Designing a nanobody against a Paenibacillus phosphatase

An arginine stands out from a helix of this Paenibacillus phosphatase, with a lysine one turn away on either side. Beside this positive ridge lie a hydrophobic patch and the edge of a strand.

The target sequence is: MFRFIEDICEADSDVIVCAANGQGWMGGWLGKYIKMAGVAEALHYKTSGKIEKLSMQEAKRIQVIPGDVFITPCEEPLKAKYIFHAVTMKKPGQRSDLQYITECIKNIIRLAHKNELRSITIPLLGCGTGRLNEEDVLKIFQSCFLESGTLEFIIANPRLAKMNNNQ

The starting binder, a 120-residue nanobody, is: QVQLQESGGGLVQAGGSLRLSCAASGSILSFYDVDWDRQAPGKQRELVATIYSDGSIKYADSVKGRFTISRDNAKNTVYLQMNSLKPEDTAVYYCNAFETRDGYYARRYWGQGTQVTVSS

The predicted pose of the binder on its target:
């Protein structure tokens, strides 16, 4: 049912989903040079911070809340067409909630259809600094992805990728 | 900020009909994609029907031919006409509206739901 990869930065799907906060912050000046834990921080480090300015601008313009999803163009060396910023918390480092994850997934599916996108690489949203249980989030993914129709979902998670595939 | 109020649920015999309404305030509903979802006891929420802002329509296979989604722009309301109801259609039905600004942003709004019970 699901495909798995270890490193979200190596995804070649149409979309990479970023686990975002309500400020759109991804690591700041320091995070361009020091790889920090977290999906947003990995993407930030990989792209030398090139996504963050627009991410923060859009988060402010929209006045995003947890559950919202917004799009920025992808930046090299990432291979996707777009970054979908799935807002899992109001501020960096806050706990998340399973309801926010459900909202994010519903919005991701809607935006993918609207933009005629077919493949999505997604982390287990809310499980890092958001402190949600991975199995609970995976259950939500399973339920929501069944109703998505033709979308291909690839889960980026080192543990699950090692358990389910030799890559 | 759109606010959604579902109505029209109730108890009906198998083979009967109900019409659900999703009335919106605070914004123009025709600018949104609108879903009807349902959730039966002990089950996950499932998509029933969608009417997109461009007017195109999609149904779940389990309801095709029996349910019809429509929009009345003058009343700022989306309807779900449910015919040939079966006991397995018993669920709480939720209206959802997706704000999809220029295709680059999405936020979902939903109501409290309306109970539909189909007796055999």
């Amino acid at each position: 049912m699901f495909r798995f990869i270890e490193d979200i930065c190596e995804a070649d799907s149409d979309v990479i989903v970023c686990a975002a906060n309500g400020q759109g912050w991804m690591g700041g000046w320091l995070g361009k040079y020091i790889k920090m834990a977290g999906v947003a921080e990995a993407l930030h480090y990989k792209t030398s911070g090139k996504i963050e300015k627009l991410s923060m601008q859009e988060a402010k313009r929209i006045q995003v809340i947890p559950g919202d999803v917004f799009i920025t163009p992808c930046e090299e060396p990432l291979k996707a067409k777009y970054i979908f910023h799935a807002v899992t918390m109001k501020k960096p480092g806050q706990r998340s909630d399973l309801q926010y994850i459900t909202e994010c997934i519903k919005n991701i599916i809607r935006l993918a259809h609207k933009n005629e996108l077919r493949s999505i690489t997604i982390p287990l949203l809310g499980c890092g600094t958001g402190r949600l249980n991975e199995e609970d989030v995976l259950k939500i993914f399973q339920s929501c992805f069944l109703e998505s129709g033709t979308l291909e979902f690839i889960i980026a998670n080192p543990r699950l990728a090692k358990m389910n595939n030799n890559q | 900020q759109v606010q959604l109020q579902e109505s029209g649920g109730g108890l009906v015999q198998a083979g009967g009909s109900l019409r659900l309404s999703c009335a919106a305030s605070g914004s123009i509903l025709s600018f949104y994609d609108v879903d009807w979802d349902r959730q039966a006891p002990g089950k996950q929420r499932e998509l029933v029907a969608t009417i997109y802002s461009d007017g195109s329509i999609k149904y779940a296979d389990s309801v095709k031919g029996r349910f019809t989604i429509s929009r009345d722009n003058a009343k700022n309301t989306v309807y779900l006409q449910m015919n040939s109801l079966k006991p397995e259609d018993t669920a709480v039905y939720y209206c959802n509206a997706f704000e999809t600004r220029d295709g680059y942003y999405a936020r979902r709004y939903w109501g409290q739901g309306t109970q539909v019970t189909v007796s055999s």

Numbering runs sequentially along each chain, without an antibody scheme. Every structure here is modelled, and every reported effect is a computed estimate rather than a measurement.

The arginine is the target's R110, flanked by K106 and K114. At the start, the binder's D33 and D35 in CDR1 form salt bridges with it, and F98 in CDR3 lies against it. Further along CDR3, the backbone of Y104 and A106 pairs with the target's strand at I71 and V69, while R107 forms a salt bridge with the target's D68.

The first candidate carries Y104→K, which probably leaves the binder holding the target more tightly. The tyrosine's packing against the target's I71 goes, but the backbone hydrogen bond stays, and the binder's D35 gains a salt bridge to the target's K106. The main chain seems to be what counts at 104, though the local contacts do not explain the gain. This becomes the working design.

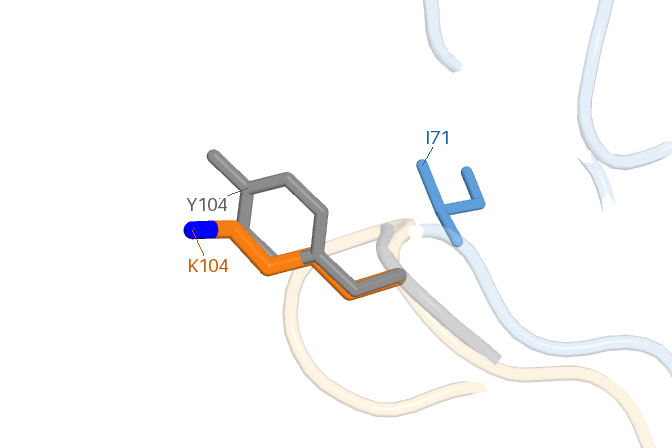
Y104→K beside the target's I71, with the old side chain gray, the new one orange and target residues blue. These views use one predicted model apiece and draw its polar contacts as dashes; a bond that most other predictions lack is treated as absent in the text.

When F98→Q and R108→Y are applied in CDR3, binding should weaken. The phenylalanine rests on the target's N107, R110, L111 and K114; glutamine hydrogen-bonds along the helix but loses the last two. Tyrosine lies against the target's E103 and K106 without the arginine's hydrogen bond to N107. Either mutation could be responsible, and neither is kept.

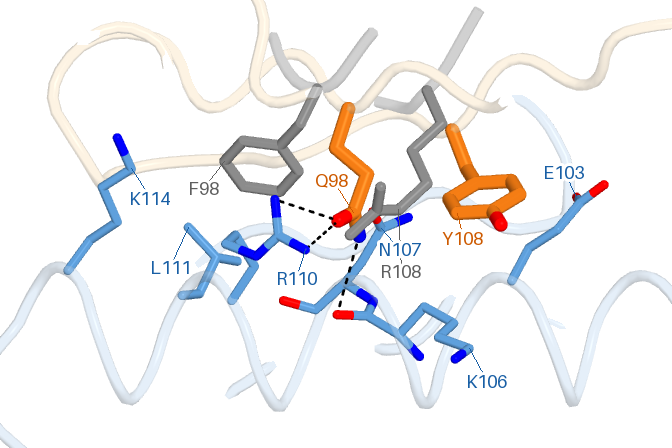
F98→Q and R108→Y with the target's E103, K106, N107, R110, L111 and K114.

F98→D alone is expected to weaken the complex greatly. The model cannot place the binder reliably, so there are no new contacts to read. An acid looks suited to this basic helix, but aspartate presumably cannot replace a ring covering leucine and the aliphatic stems of arginine and lysine. F98 stays.

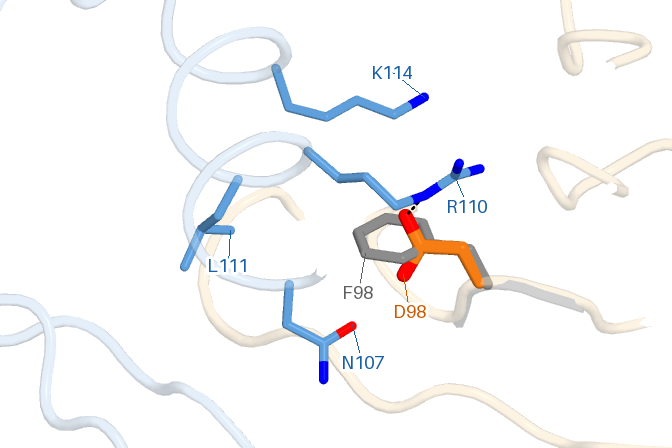
F98→D with the target's N107, R110, L111 and K114.

Together, F98→Y and A106→Y probably make binding far weaker. Again no convincing complex emerges. The alanine sits against the target's N107 and L111, where a tyrosine may not fit, although the added hydroxyl at 98 could also contribute. Both are dropped.

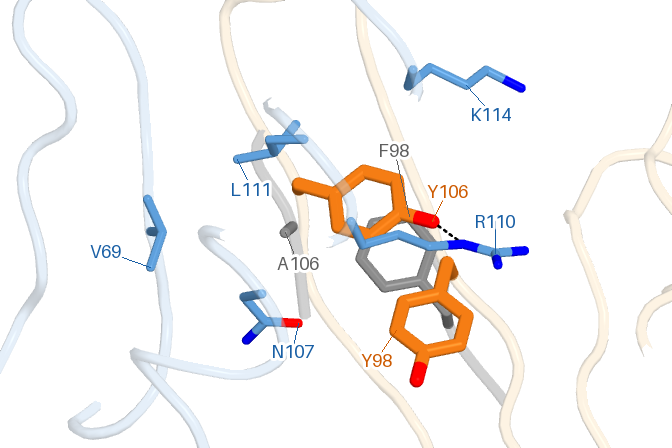
F98→Y and A106→Y with the target's V69, N107, R110, L111 and K114.

With D33→W in CDR1 and Y52→D in CDR2, the interaction should weaken. Tryptophan lies against the target's R110 and H113 but gives up salt bridges to R110 and K114. The new aspartate finds no lasting partner, whereas the tyrosine rested on R110. Acid and ring seem better in their original places, where they remain.

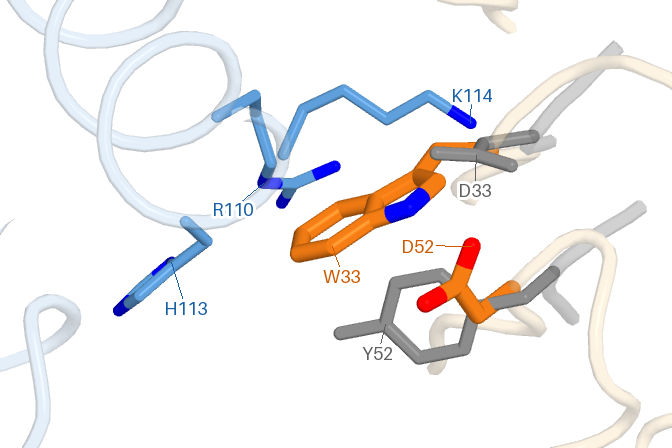
D33→W and Y52→D with the target's R110, H113 and K114.

The CDR3 trio F98→E, G103→T and R108→N is predicted to loosen the complex. Glutamate forms salt bridges with the target's R110 and K114 but lacks the ring's contact with L111. Threonine preserves the backbone bond to the target's N115, and asparagine hydrogen-bonds to N107 and R110. These polar contacts apparently do not repay the lost packing, and the set is discarded.

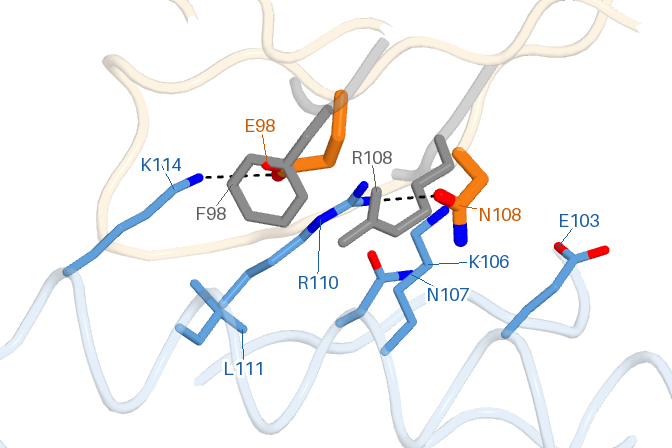
F98→E and R108→N with the target's E103, K106, N107, R110, L111 and K114.

Combining Y52→N, F98→R and G103→L probably leaves binding much weaker. The binder's position becomes uncertain. Two rings leave the target's R110 and a positive charge arrives beside it, a plausible cause, though no single mutation is isolated. The working design stands.

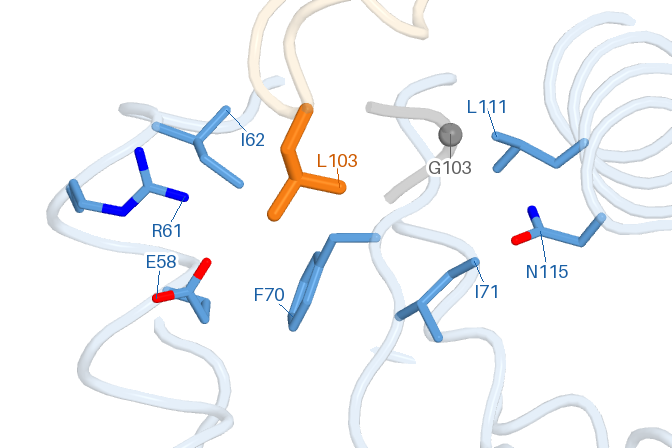
G103→L, laid onto the earlier design's pose, near the target's I62, F70, I71, L111 and N115.

When D35→S is paired with T50→A in CDR2, binding should fall sharply. The aspartate bridges the target's K106 and R110, and the threonine only grazes R110; neither replacement holds a steady contact. The binder's D33 also loses its salt bridge to K114, and its D37 the one to K106. Neither mutation is retained.

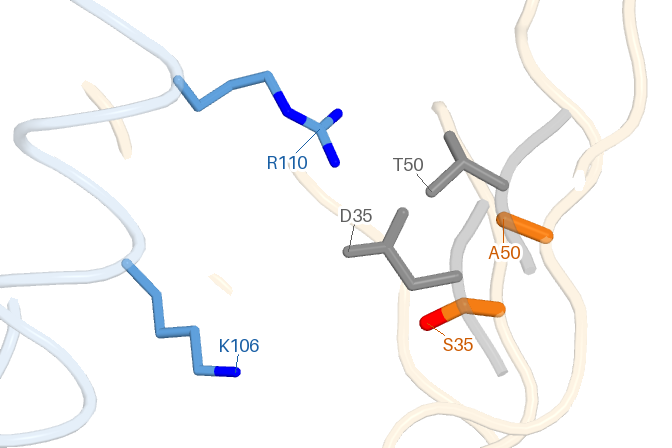
D35→S and T50→A with the target's K106 and R110.

Y105→F with R108→G, both in CDR3, is expected to weaken the complex. Phenylalanine keeps the tyrosine's contact with the target's I62 and adds D68. Glycine gives up the packing on the target's K106 and the side-chain hydrogen bond to N107, and may make the loop floppier. That seems the likelier cost, and the pair is set aside.

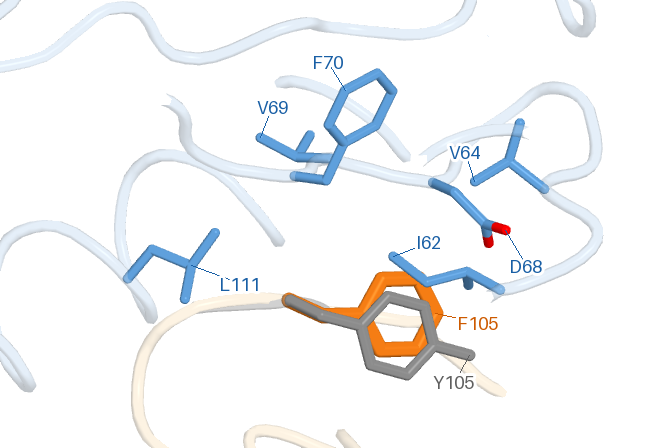
Y105→F with the target's I62, V64, D68, V69, F70 and L111.

On its own, R108→N probably leaves binding about as tight. The arginine hydrogen-bonds to the target's N107 but sits near the like charges of K106 and R110. Asparagine sheds both the bond and the repulsion and settles against E103, so the effects may cancel. The working design keeps R108.

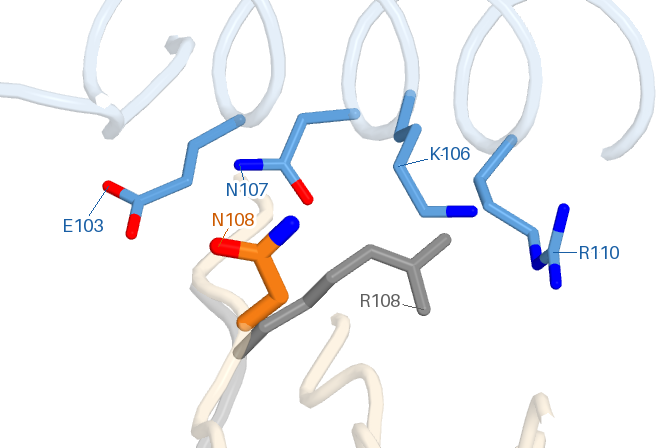
R108→N with the target's E103, K106, N107 and R110.

When D35→S is applied alone, the complex should be far weaker. Serine merely brushes the target's R110, both of the aspartate's salt bridges vanish, and the binder's D37 again loses the target's K106. Removing this acid is thus enough for a large predicted loss without T50→A, presumably because it balances two positive charges at once. D35 stays.

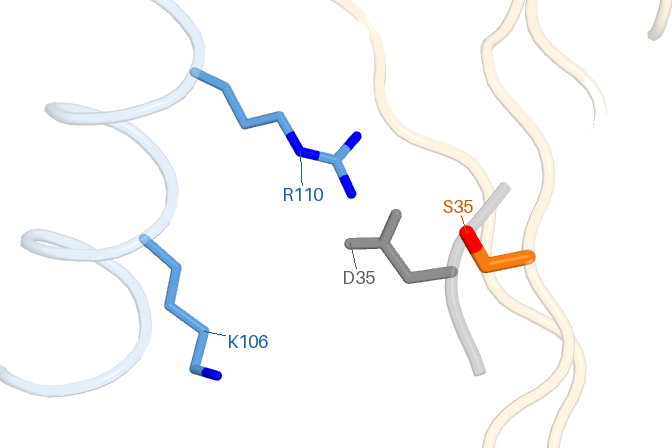
D35→S with the target's K106 and R110.

S53→N in CDR2, together with Y105→F, is expected to strengthen the complex. Asparagine just reaches the target's K114, where serine had no steady contact, and phenylalanine again lies against I62 and D68. A ring without its hydroxyl may suit this partly hydrophobic spot, but the credit cannot be divided. Both enter the working design.

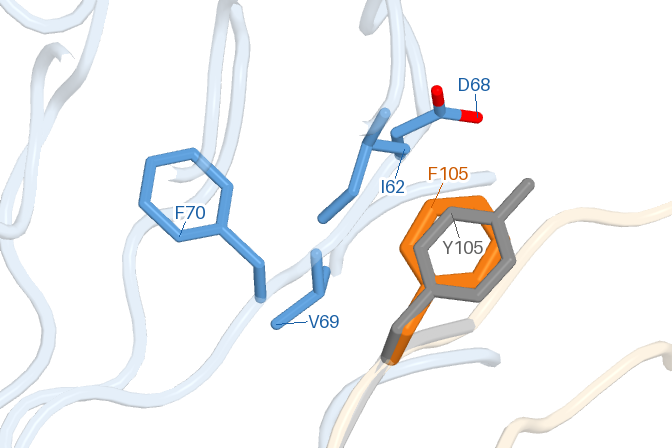
Y105→F with the target's I62, D68, V69 and F70.

T50→K probably makes binding much weaker. No dependable pose is found. The threonine sits at the fringe of the target's R110, so a long, positive side chain may both crowd and repel the arginine. T50 is retained.

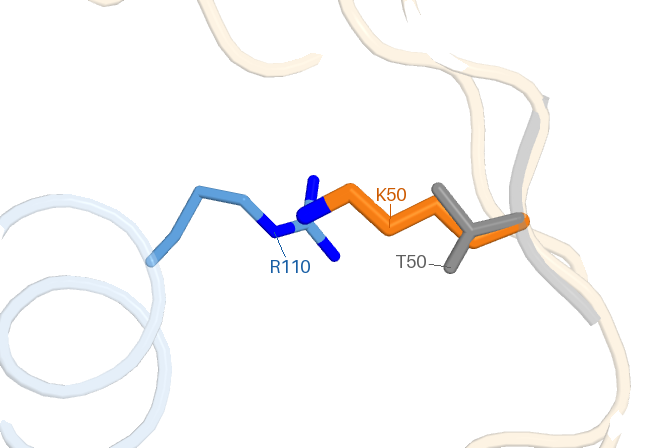
T50→K, laid onto the earlier design's pose, beside the target's R110.

With N53→Y, binding should persist essentially unchanged. The asparagine's faint contact with the target's K114 goes, and tyrosine finds no steady replacement. Position 53 looks peripheral, which hints that Y105→F mattered more in the earlier pair. N53 stays.

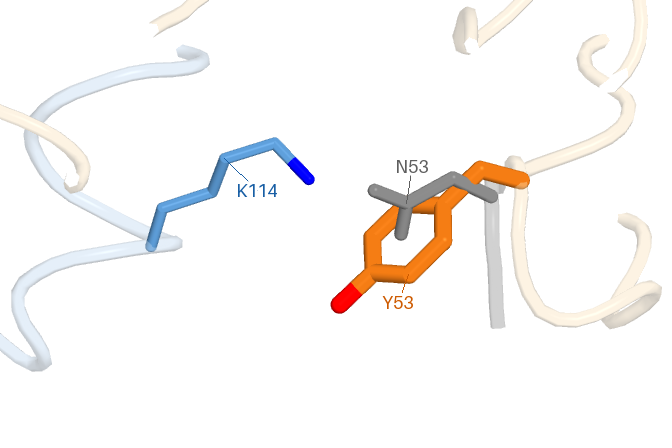
N53→Y near the target's K114.

K58→R in CDR2, combined with F98→N and A106→V, is predicted to weaken the complex severely. The model again fails to settle on a pose. K58 has no steady target contact, so suspicion falls on losing the ring at 98 or pressing a branched valine against the target's N107 and L111. All three are dropped.

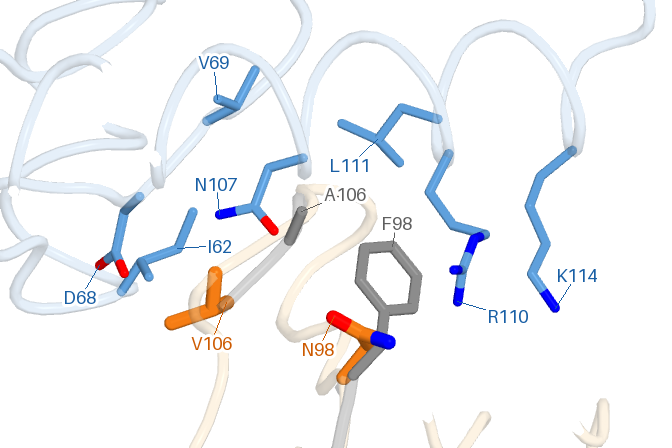
F98→N and A106→V, laid onto the earlier design's pose, with the target's V69, N107, R110, L111 and K114.

T100→I in CDR3 probably tightens binding. Threonine hardly reaches the target's L111, whereas isoleucine packs against both L111 and K114. Replacing a hydroxyl with more hydrocarbon plausibly extends the nonpolar cover over this part of the helix. The mutation joins the working design.

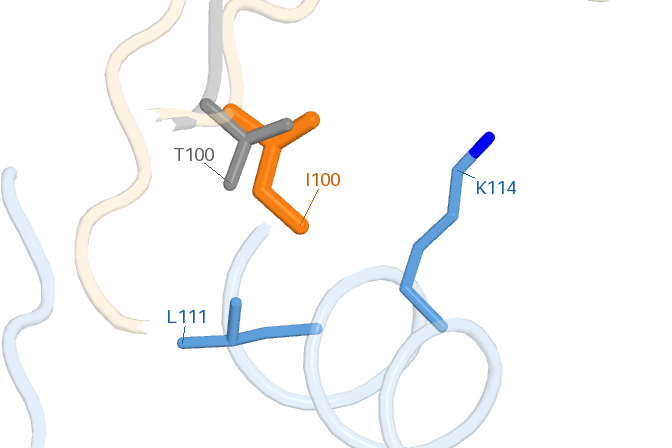
T100→I with the target's L111 and K114.

When Y52→F, G103→L and R108→L are applied, the interaction should strengthen. Phenylalanine keeps a ring on the target's R110, and L103 keeps the backbone bond to N115. L108 gives up the arginine's hydrogen bonds but still packs against the target's E103 and K106, with no positive charge facing the ridge. The binder's N96 also gains a hydrogen bond to K106. Packing without repulsion may explain the gain, though none of the three is tested alone. All are kept.

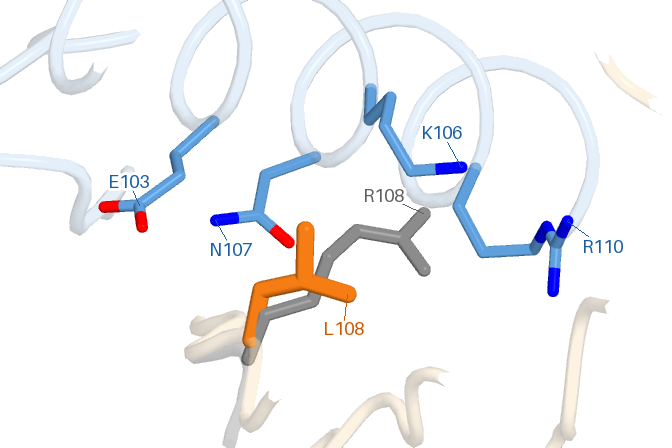
R108→L with the target's E103, K106, N107 and R110.

This last candidate is the best overall, predicted to bind far better than the start and with a confidently modelled interface. It carries Y52→F, S53→N, T100→I, G103→L, Y104→K, Y105→F and R108→L.

Its sequence is: QVQLQESGGGLVQAGGSLRLSCAASGSILSFYDVDWDRQAPGKQRELVATIFNDGSIKYADSVKGRFTISRDNAKNTVYLQMNSLKPEDTAVYYCNAFEIRDLKFARLYWGQGTQVTVSS

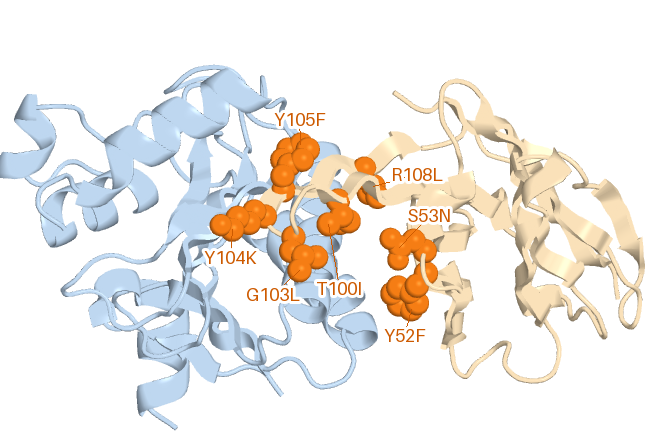
The whole final complex, with the target pale blue, the binder pale orange and the side chains that differ from the start as orange spheres.

The predictions favor a binder that meets the target's K106, R110 and K114 with acids at 33, 37 and especially 35, and lays rings against R110 from 52 and 98. Every candidate that replaces F98 fares worse, though only aspartate is tried alone. They favor isoleucine at 100 over the target's L111, phenylalanine at 105 against I62 and, more tentatively, leucine at 108. The backbone at 103, 104 and 106 should keep its hydrogen bonds to the target's N115, I71 and V69, with varied side chains tolerated at the first two. The binder's R107 pairs with the target's D68 and its W110 rests on E103, though neither is varied. The things to avoid are removing the acid at 35, putting lysine at 50, trading the ring at 98 for a polar or charged group and, less certainly, enlarging the alanine at 106.